Fitting a nanobody to an acidic helical face of a RelE/ParE toxin

A helical surface crowded with carboxylates poses a chemical problem: its charged groups are comfortable in water, and a binder that covers them has to make up for the water it displaces while also fitting the nonpolar side chains between them. The target here is a type II toxin-antitoxin system RelE/ParE family toxin from Aeromonas, and the binder is a 125-residue nanobody. Everything said below about structures and binding comes from computed predictions, with nothing measured.

Target sequence: MNSFSLGWEDAALDDRGAIYEFLVEFNLEAAERTDRLIEEAAESLMLQPHRHPACSDGNGRKMVLTKIPFILIYSVDTKMNCVRVMRVFHQAQKIPKLDH

Starting nanobody: QVQLVESGGGSVQAGGSLRLSCAASGRITWKQSRAWFRQAPGKERENVAVIRGFSGKTYYAESVKGRFTISRDNAKNTVYLQMNSLKPEDTAVYYCAALGKVKDGLYKPSDVRYWGQGTQVTVSS

The predicted pose of the binder on its target:
Amino acid sequence: MNSFSLGWEDAALDDRGAIYEFLVEFNLEAAERTDRLIEEAAESLMLQPHRHPACSDGNGRKMVLTKIPFILIYSVDTKMNCVRVMRVFHQAQKIPKLDH
Amino acid sequence: QVQLVESGGGSVQAGGSLRLSCAASGRITWKQSRAWFRQAPGKERENVAVIRGFSGKTYYAESVKGRFTISRDNAKNTVYLQMNSLKPEDTAVYYCAALGKVKDGLYKPSDVRYWGQGTQVTVSS
């Protein structure tokens, strides 16, 4: 069983920043917990990154988080053995051309 | 309670160096974008450097590019401004800032959520 490395594209880090900035004005603990859960969800991809469905436009895969209302969009590079998180969206956001 | 506290200001001869520090407390962390602004007498406050939360990407005003470096220590919740090759026109009160949104490039003073009290930098010829 291969373990993949995990990386974050700049856009995904910016998404985490925007989520954090929004939440921290309400509750620091909620902001920190939400970001921790995002990171934990991304880390789970390191063992079975193909477990989640591919996006309909062919650009990456989609993981819907169960504990918080967010979606990770990520790609898998099997040659480099790397998972890269590309975006973090709130489930209520309009995300054209995504499956589910 | 949110606080930003600048230190490291002072007087220096042209060509010299200073390092400013900005310690944050309360809800300001390394996950938020931070910046340095400055205000010379009779001038508007201007953004000289930005470090983005999470990614650590940096942006600089053209007037300081190559001479100033913004950095951070996440464990100490502290942002730094290393100022090299200082010129008399760098004389100003320097303010650290916590920013309320993510964007590329420099920010306007109206984009700042929290300001520090400022520290004086004086560069003599």

Numbering is sequential along each chain and follows no antibody scheme. In the starting model, the nanobody's CDR1 lies against target Tyr20, Glu21, Val24, Glu32 and Asp35. CDR2 covers target Leu13, Asp14, Arg16, Gly17, Tyr20 and Asp35, while CDR3 reaches Asp14, Glu21 and Glu25. Each candidate carries one substitution in the nanobody and is compared with the working design, meaning the best so far.

The first candidate is K31N, in CDR1. Lys31 rests against target Tyr20 and forms salt bridges with Glu32 and Asp35. The substitution is predicted to destabilize the complex severely. The model cannot place this variant reliably, so there are no new contacts to read, but asparagine presumably lacks both the charge for the carboxylates and the length to lie along the ring.

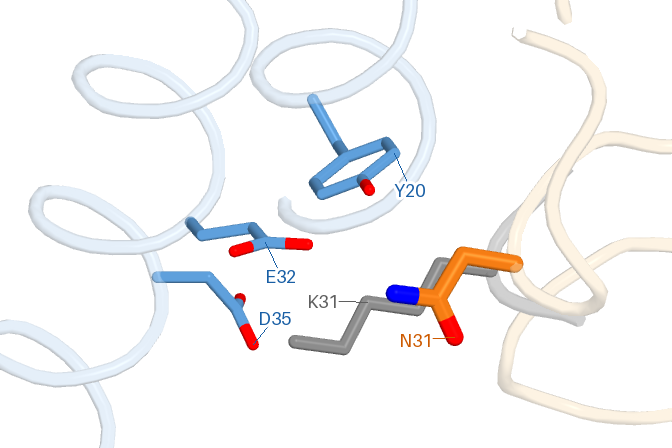
K31N beside target Tyr20, Glu32 and Asp35, with the old side chain in gray, the new one in orange and target residues in blue. In every panel, a dashed line is a polar contact in that particular model; some don't hold up in repeat predictions, and the text doesn't count them.

S55G removes a CDR2 side chain that sits against target Leu13. The modelled interface improves, and Gly55 enters the working design. Glycine only grazes Leu13, while the backbone of nanobody Ser33 gains a hydrogen bond to target Glu21. A smaller, more flexible residue may let the loops settle better against the helix.

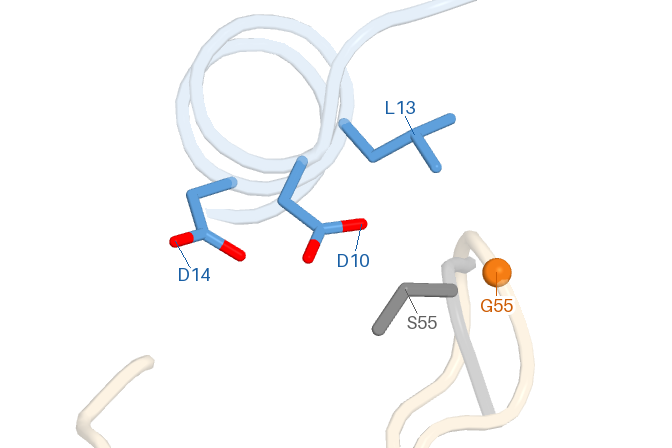
S55G with target Asp10, Leu13 and Asp14.

F54Y adds a hydroxyl to the neighboring CDR2 ring, which contacts target Leu13, Arg16, Gly17, Tyr20 and Asp35. This candidate underperforms in silico. Tyr54 hydrogen-bonds to Asp35 and nanobody Lys57 comes up against target Asp10, but the contact with Tyr20 disappears. The new hydrogen bond apparently does not pay for the lost aromatic packing.

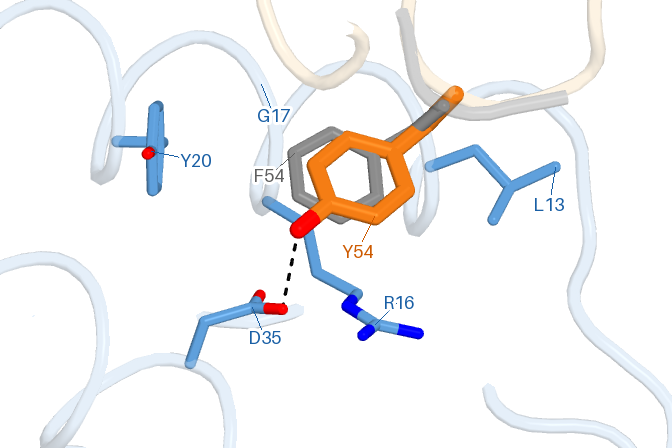
F54Y among target Leu13, Arg16, Gly17, Tyr20 and Asp35.

G55T puts a branched side chain where the nanobody's glycine just brushes target Leu13. Predicted affinity decreases. Thr55 makes fuller contact with Leu13, and nanobody Lys57 again meets target Asp10, so added contact is no guarantee of a gain. Threonine may restrict a backbone shape that glycine adopts easily.

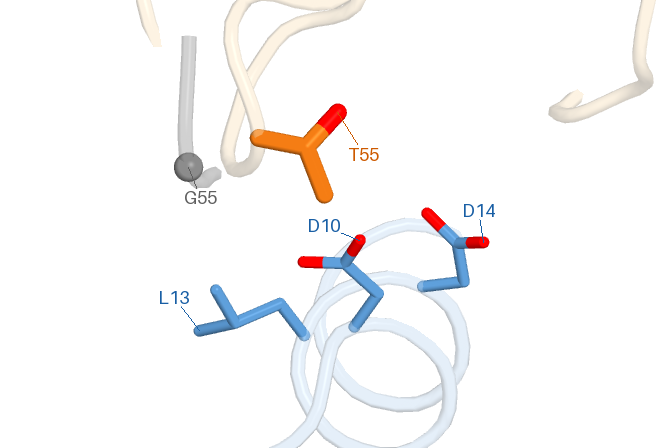
G55T near target Asp10, Leu13 and Asp14.

G55L replaces the same glycine, at the edge of target Leu13, with a larger hydrophobic residue. The modelled interface deteriorates. Leu55 ends up against target Asp10, a poor partner for a greasy side chain. With serine, threonine and leucine all behind glycine, the likeliest reading is that this turn is best left without a side chain.

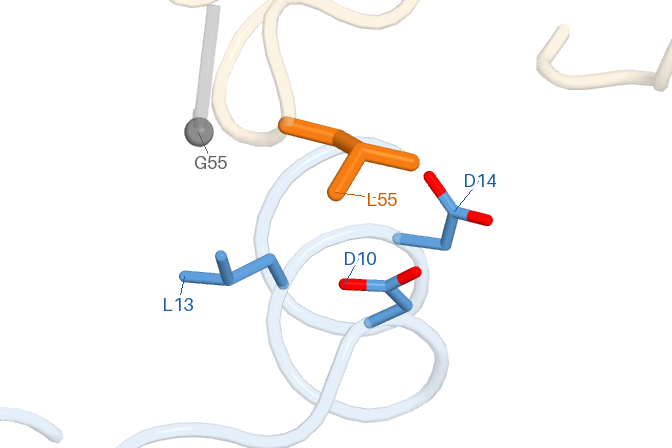
G55L near target Asp10, Leu13 and Asp14.

In CDR3, R113Y replaces an arginine that forms salt bridges with target Glu21 and Glu25 and also lies along Glu25. The candidate is predicted to destabilize the complex. Tyr113 hardly reaches Glu25, and the hydrogen bond from nanobody Ser33 to Glu21 is lost as well. A neutral ring probably cannot stand in for a cation between these glutamates.

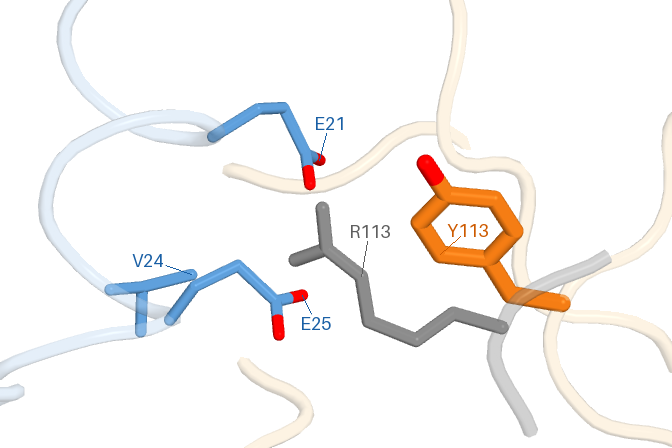
R113Y with target Glu21, Val24 and Glu25.

R52Y makes the same exchange in CDR2, where Arg52 forms a salt bridge with target Asp14. Predicted affinity decreases. Tyr52 has only marginal contact with Asp14, and the bond between nanobody Ser33 and target Glu21 again goes. The simplest explanation is that the aspartate has lost its countercharge.

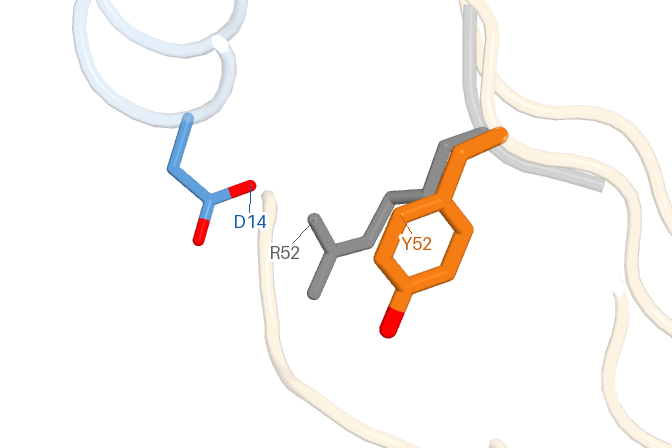
R52Y beside target Asp14.

Q32T shortens a CDR1 residue that, in the working design, leans on target Tyr20 and Glu21. It outperforms in silico, so Thr32 is carried forward alongside Gly55. The threonine sits against Glu21 and hydrogen-bonds to it, although its own contact with Tyr20 and the bond from nanobody Ser33 are given up. A short side chain may hold the glutamate with less loss of freedom than glutamine. The Ser33 bond is evidently dispensable here.

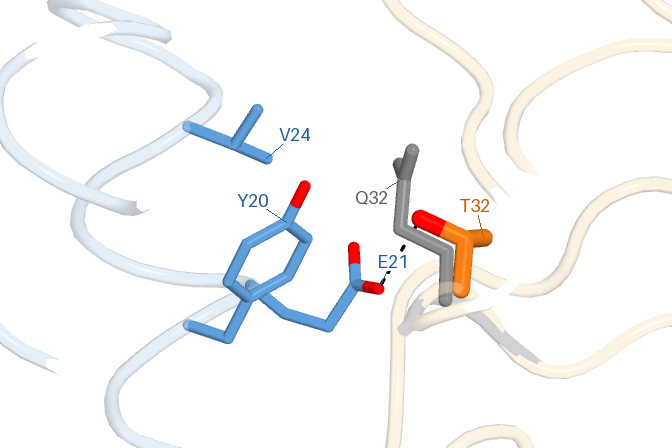
Q32T with target Tyr20, Glu21 and Val24.

D104N neutralizes a CDR3 aspartate that sits close to the like charge of target Asp14. Predicted affinity is essentially unchanged, and Asp104 stays. Asn104 makes only slight contact with Asp14. Any repulsion may already be softened by water or by nanobody Arg52.

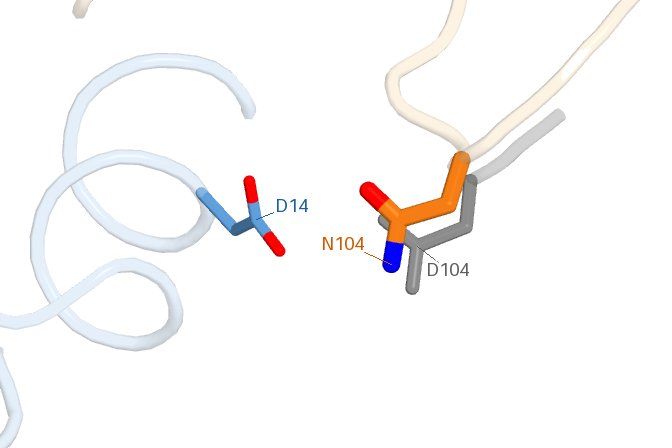
D104N beside target Asp14.

F54Y is now tried with Thr32 in place, the phenylalanine still touching target Leu13, Arg16, Gly17, Tyr20 and Asp35. The modelled interface deteriorates sharply. As before, the tyrosine gains a hydrogen bond to Asp35 and loses Tyr20. The penalty could be larger because nanobody residue 32 no longer supports Tyr20 either, though the contacts do not establish that.

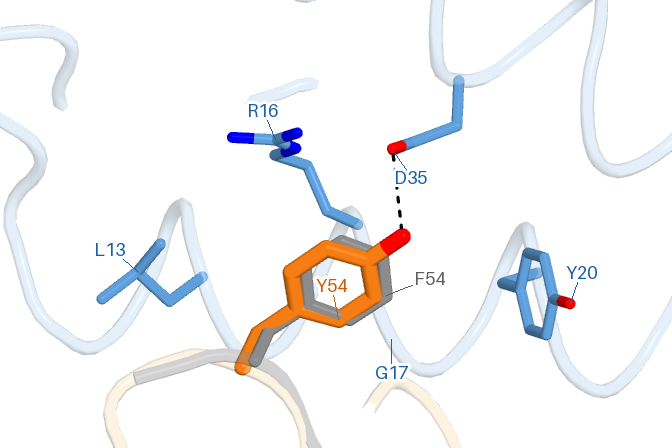
F54Y with target Leu13, Arg16, Gly17, Tyr20 and Asp35.

R113L replaces the CDR3 arginine, which at this stage forms a salt bridge with target Glu21 and a hydrogen bond to its backbone. The candidate underperforms by a wide margin in silico. Leu113 keeps neither interaction and merely skims target Glu25. Together with the tyrosine result, this suggests that the position needs its charged, hydrogen-bonding tip more than it needs bulk.

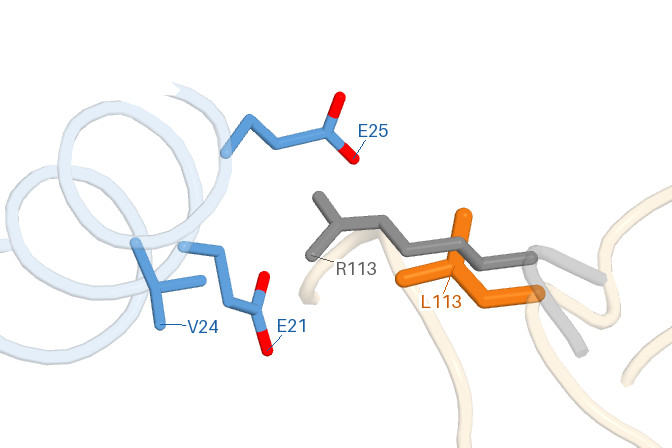
R113L with target Glu21, Val24 and Glu25.

F54K puts a cation in place of the nanobody ring that spans target Leu13, Arg16, Gly17, Tyr20 and Asp35. Predicted affinity decreases steeply. No dependable binding geometry emerges, so the explanation rests on chemistry alone. Lysine cannot supply a flat face over Gly17, and it would bring its charge near Arg16. A mostly acidic surface need not welcome a cation everywhere.

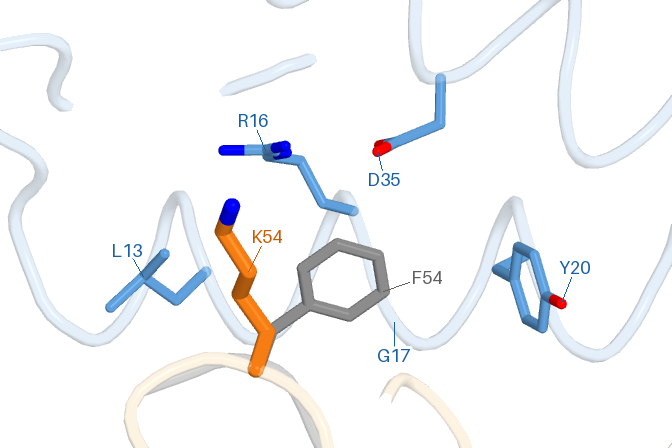
F54K, laid onto the earlier design's pose, with target Leu13, Arg16, Gly17, Tyr20 and Asp35.

R52K changes the type of cation that CDR2 offers in its salt bridge to target Asp14. This is predicted to stabilize the complex, and Lys52 joins Thr32 and Gly55 in the working design. The salt bridge persists, so the contacts do not explain the gain. The smaller ammonium group may simply fit the space more easily than guanidinium.

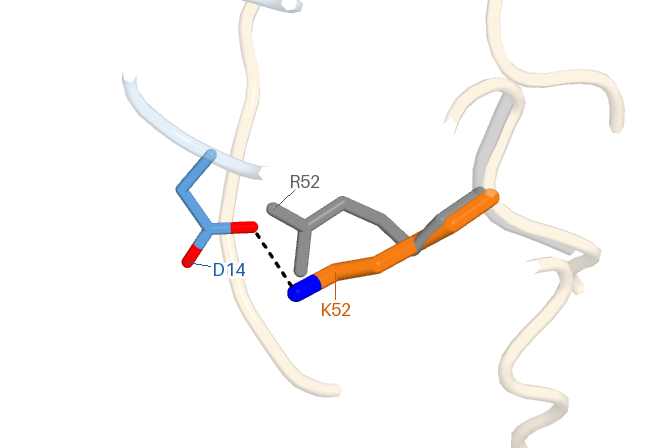
R52K beside target Asp14.

D104N is tested again in this new setting, with nanobody Asp104 still close to target Asp14. The modelled interface holds about level, and the substitution is not kept. Asparagine once more just grazes Asp14. With either cation at position 52, this pairing of like charges seems to cost little.

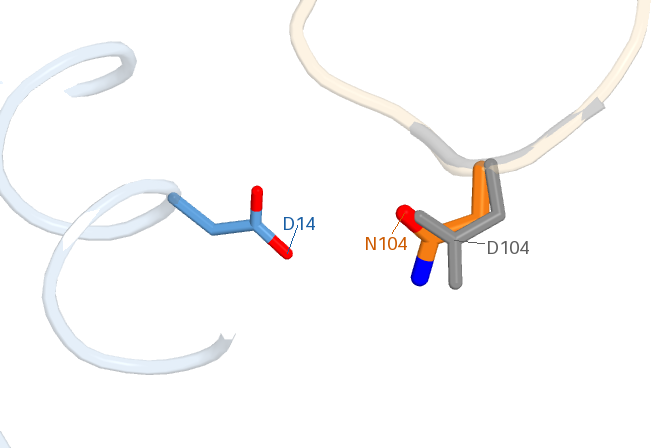
D104N next to target Asp14.

K103I alters a CDR3 lysine that has no consistent contact with the target. In silico it performs about the same, and Lys103 remains. Isoleucine finds no lasting partner either, which suggests that this side chain contributes little to the interface.

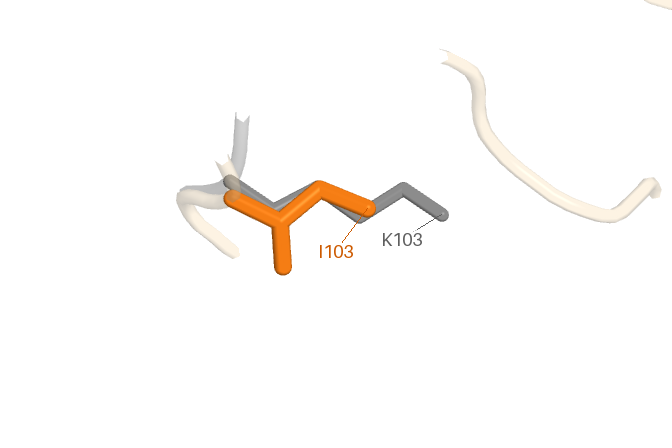
K103I, with no target residue close enough to be drawn.

K52N exchanges the nanobody lysine paired with target Asp14 for a short, neutral amide. Predicted affinity decreases greatly. Asn52 scarcely reaches Asp14, and a new contact between nanobody Lys57 and target Asp10 does not compensate. Both neutral residues tried at position 52 lose the salt bridge, which points to charge and reach as the requirements.

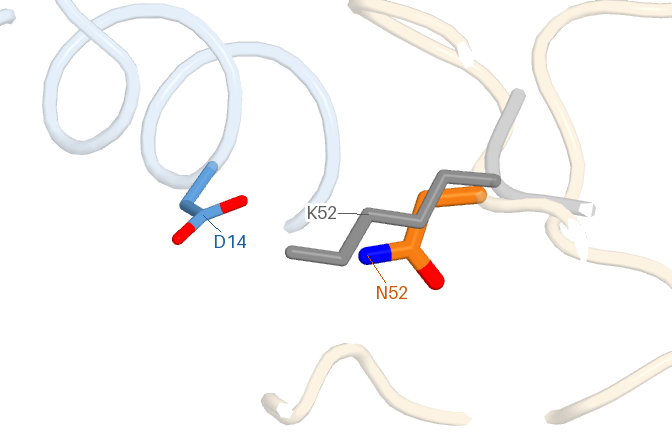
K52N beside target Asp14.

T29E introduces a carboxylate in CDR1, where Thr29 hydrogen-bonds to target Tyr20. The candidate is predicted to destabilize the complex strongly. Glu29 loses the hydrogen bond and keeps only a glancing contact with Tyr20. It probably also suffers from bringing negative charge toward target Glu32.

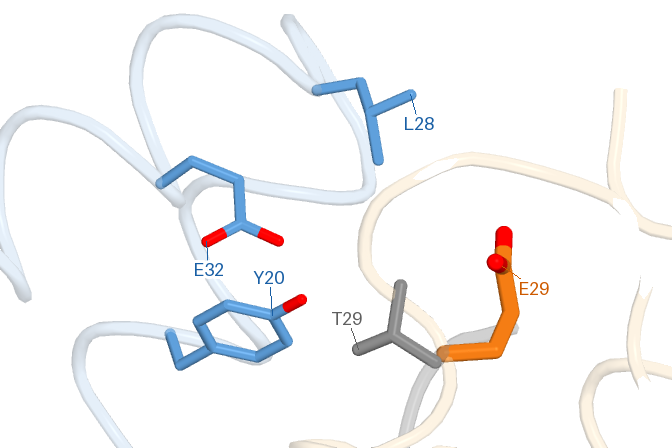
T29E with target Tyr20, Leu28 and Glu32.

V102I lengthens a CDR3 valine that rests on target Asp14 and Gly17. Predicted affinity shows no clear change, so Val102 stays. Ile102 keeps those contacts and extends to target Ala18. There appears to be room for the extra carbon but little reward for it.

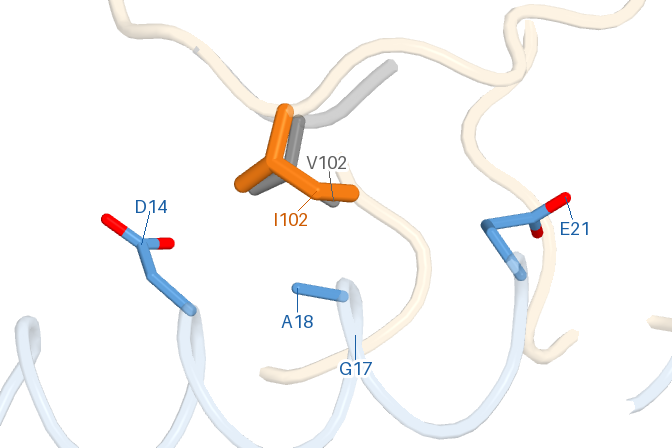
V102I with target Asp14, Gly17, Ala18 and Glu21.

The best design overall is therefore Q32T + R52K + S55G. It far outperforms the starting nanobody in silico, and its interface is predicted with confidence.

Final nanobody: QVQLVESGGGSVQAGGSLRLSCAASGRITWKTSRAWFRQAPGKERENVAVIKGFGGKTYYAESVKGRFTISRDNAKNTVYLQMNSLKPEDTAVYYCAALGKVKDGLYKPSDVRYWGQGTQVTVSS

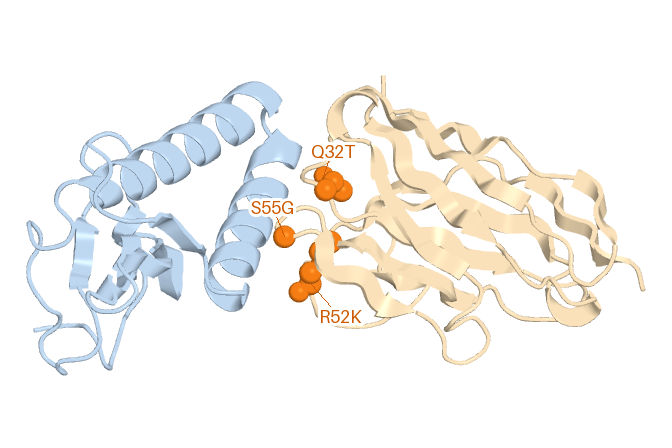
The whole final complex, with the target in pale blue, the nanobody in pale orange and the side chains that differ from the start as orange spheres.

For this target, the predictions favor a nonpolar aromatic anchor surrounded by well-placed cations. Nanobody Phe54 provides the anchor, lying over target Leu13, Arg16 and Gly17 and against Tyr20. Among the nanobody's cations, Lys31 pairs with target Glu32 and Asp35, Lys52 with Asp14, and Arg113 with Glu21 and Glu25. Lys57 also forms a salt bridge to target Asp10 in the final model, although no candidate tests its value. Short hydroxyl side chains suit CDR1, with Thr29 bonding to target Tyr20 and Thr32 to Glu21, and glycine is preferred at position 55.

On the nanobody, the predictions argue against neutral residues at 31, 52 or 113, a hydroxyl or positive charge at 54, added bulk at 55, and a carboxylate at 29. Positions 102, 103 and 104 tolerate the substitutions tried but show no predicted benefit from them.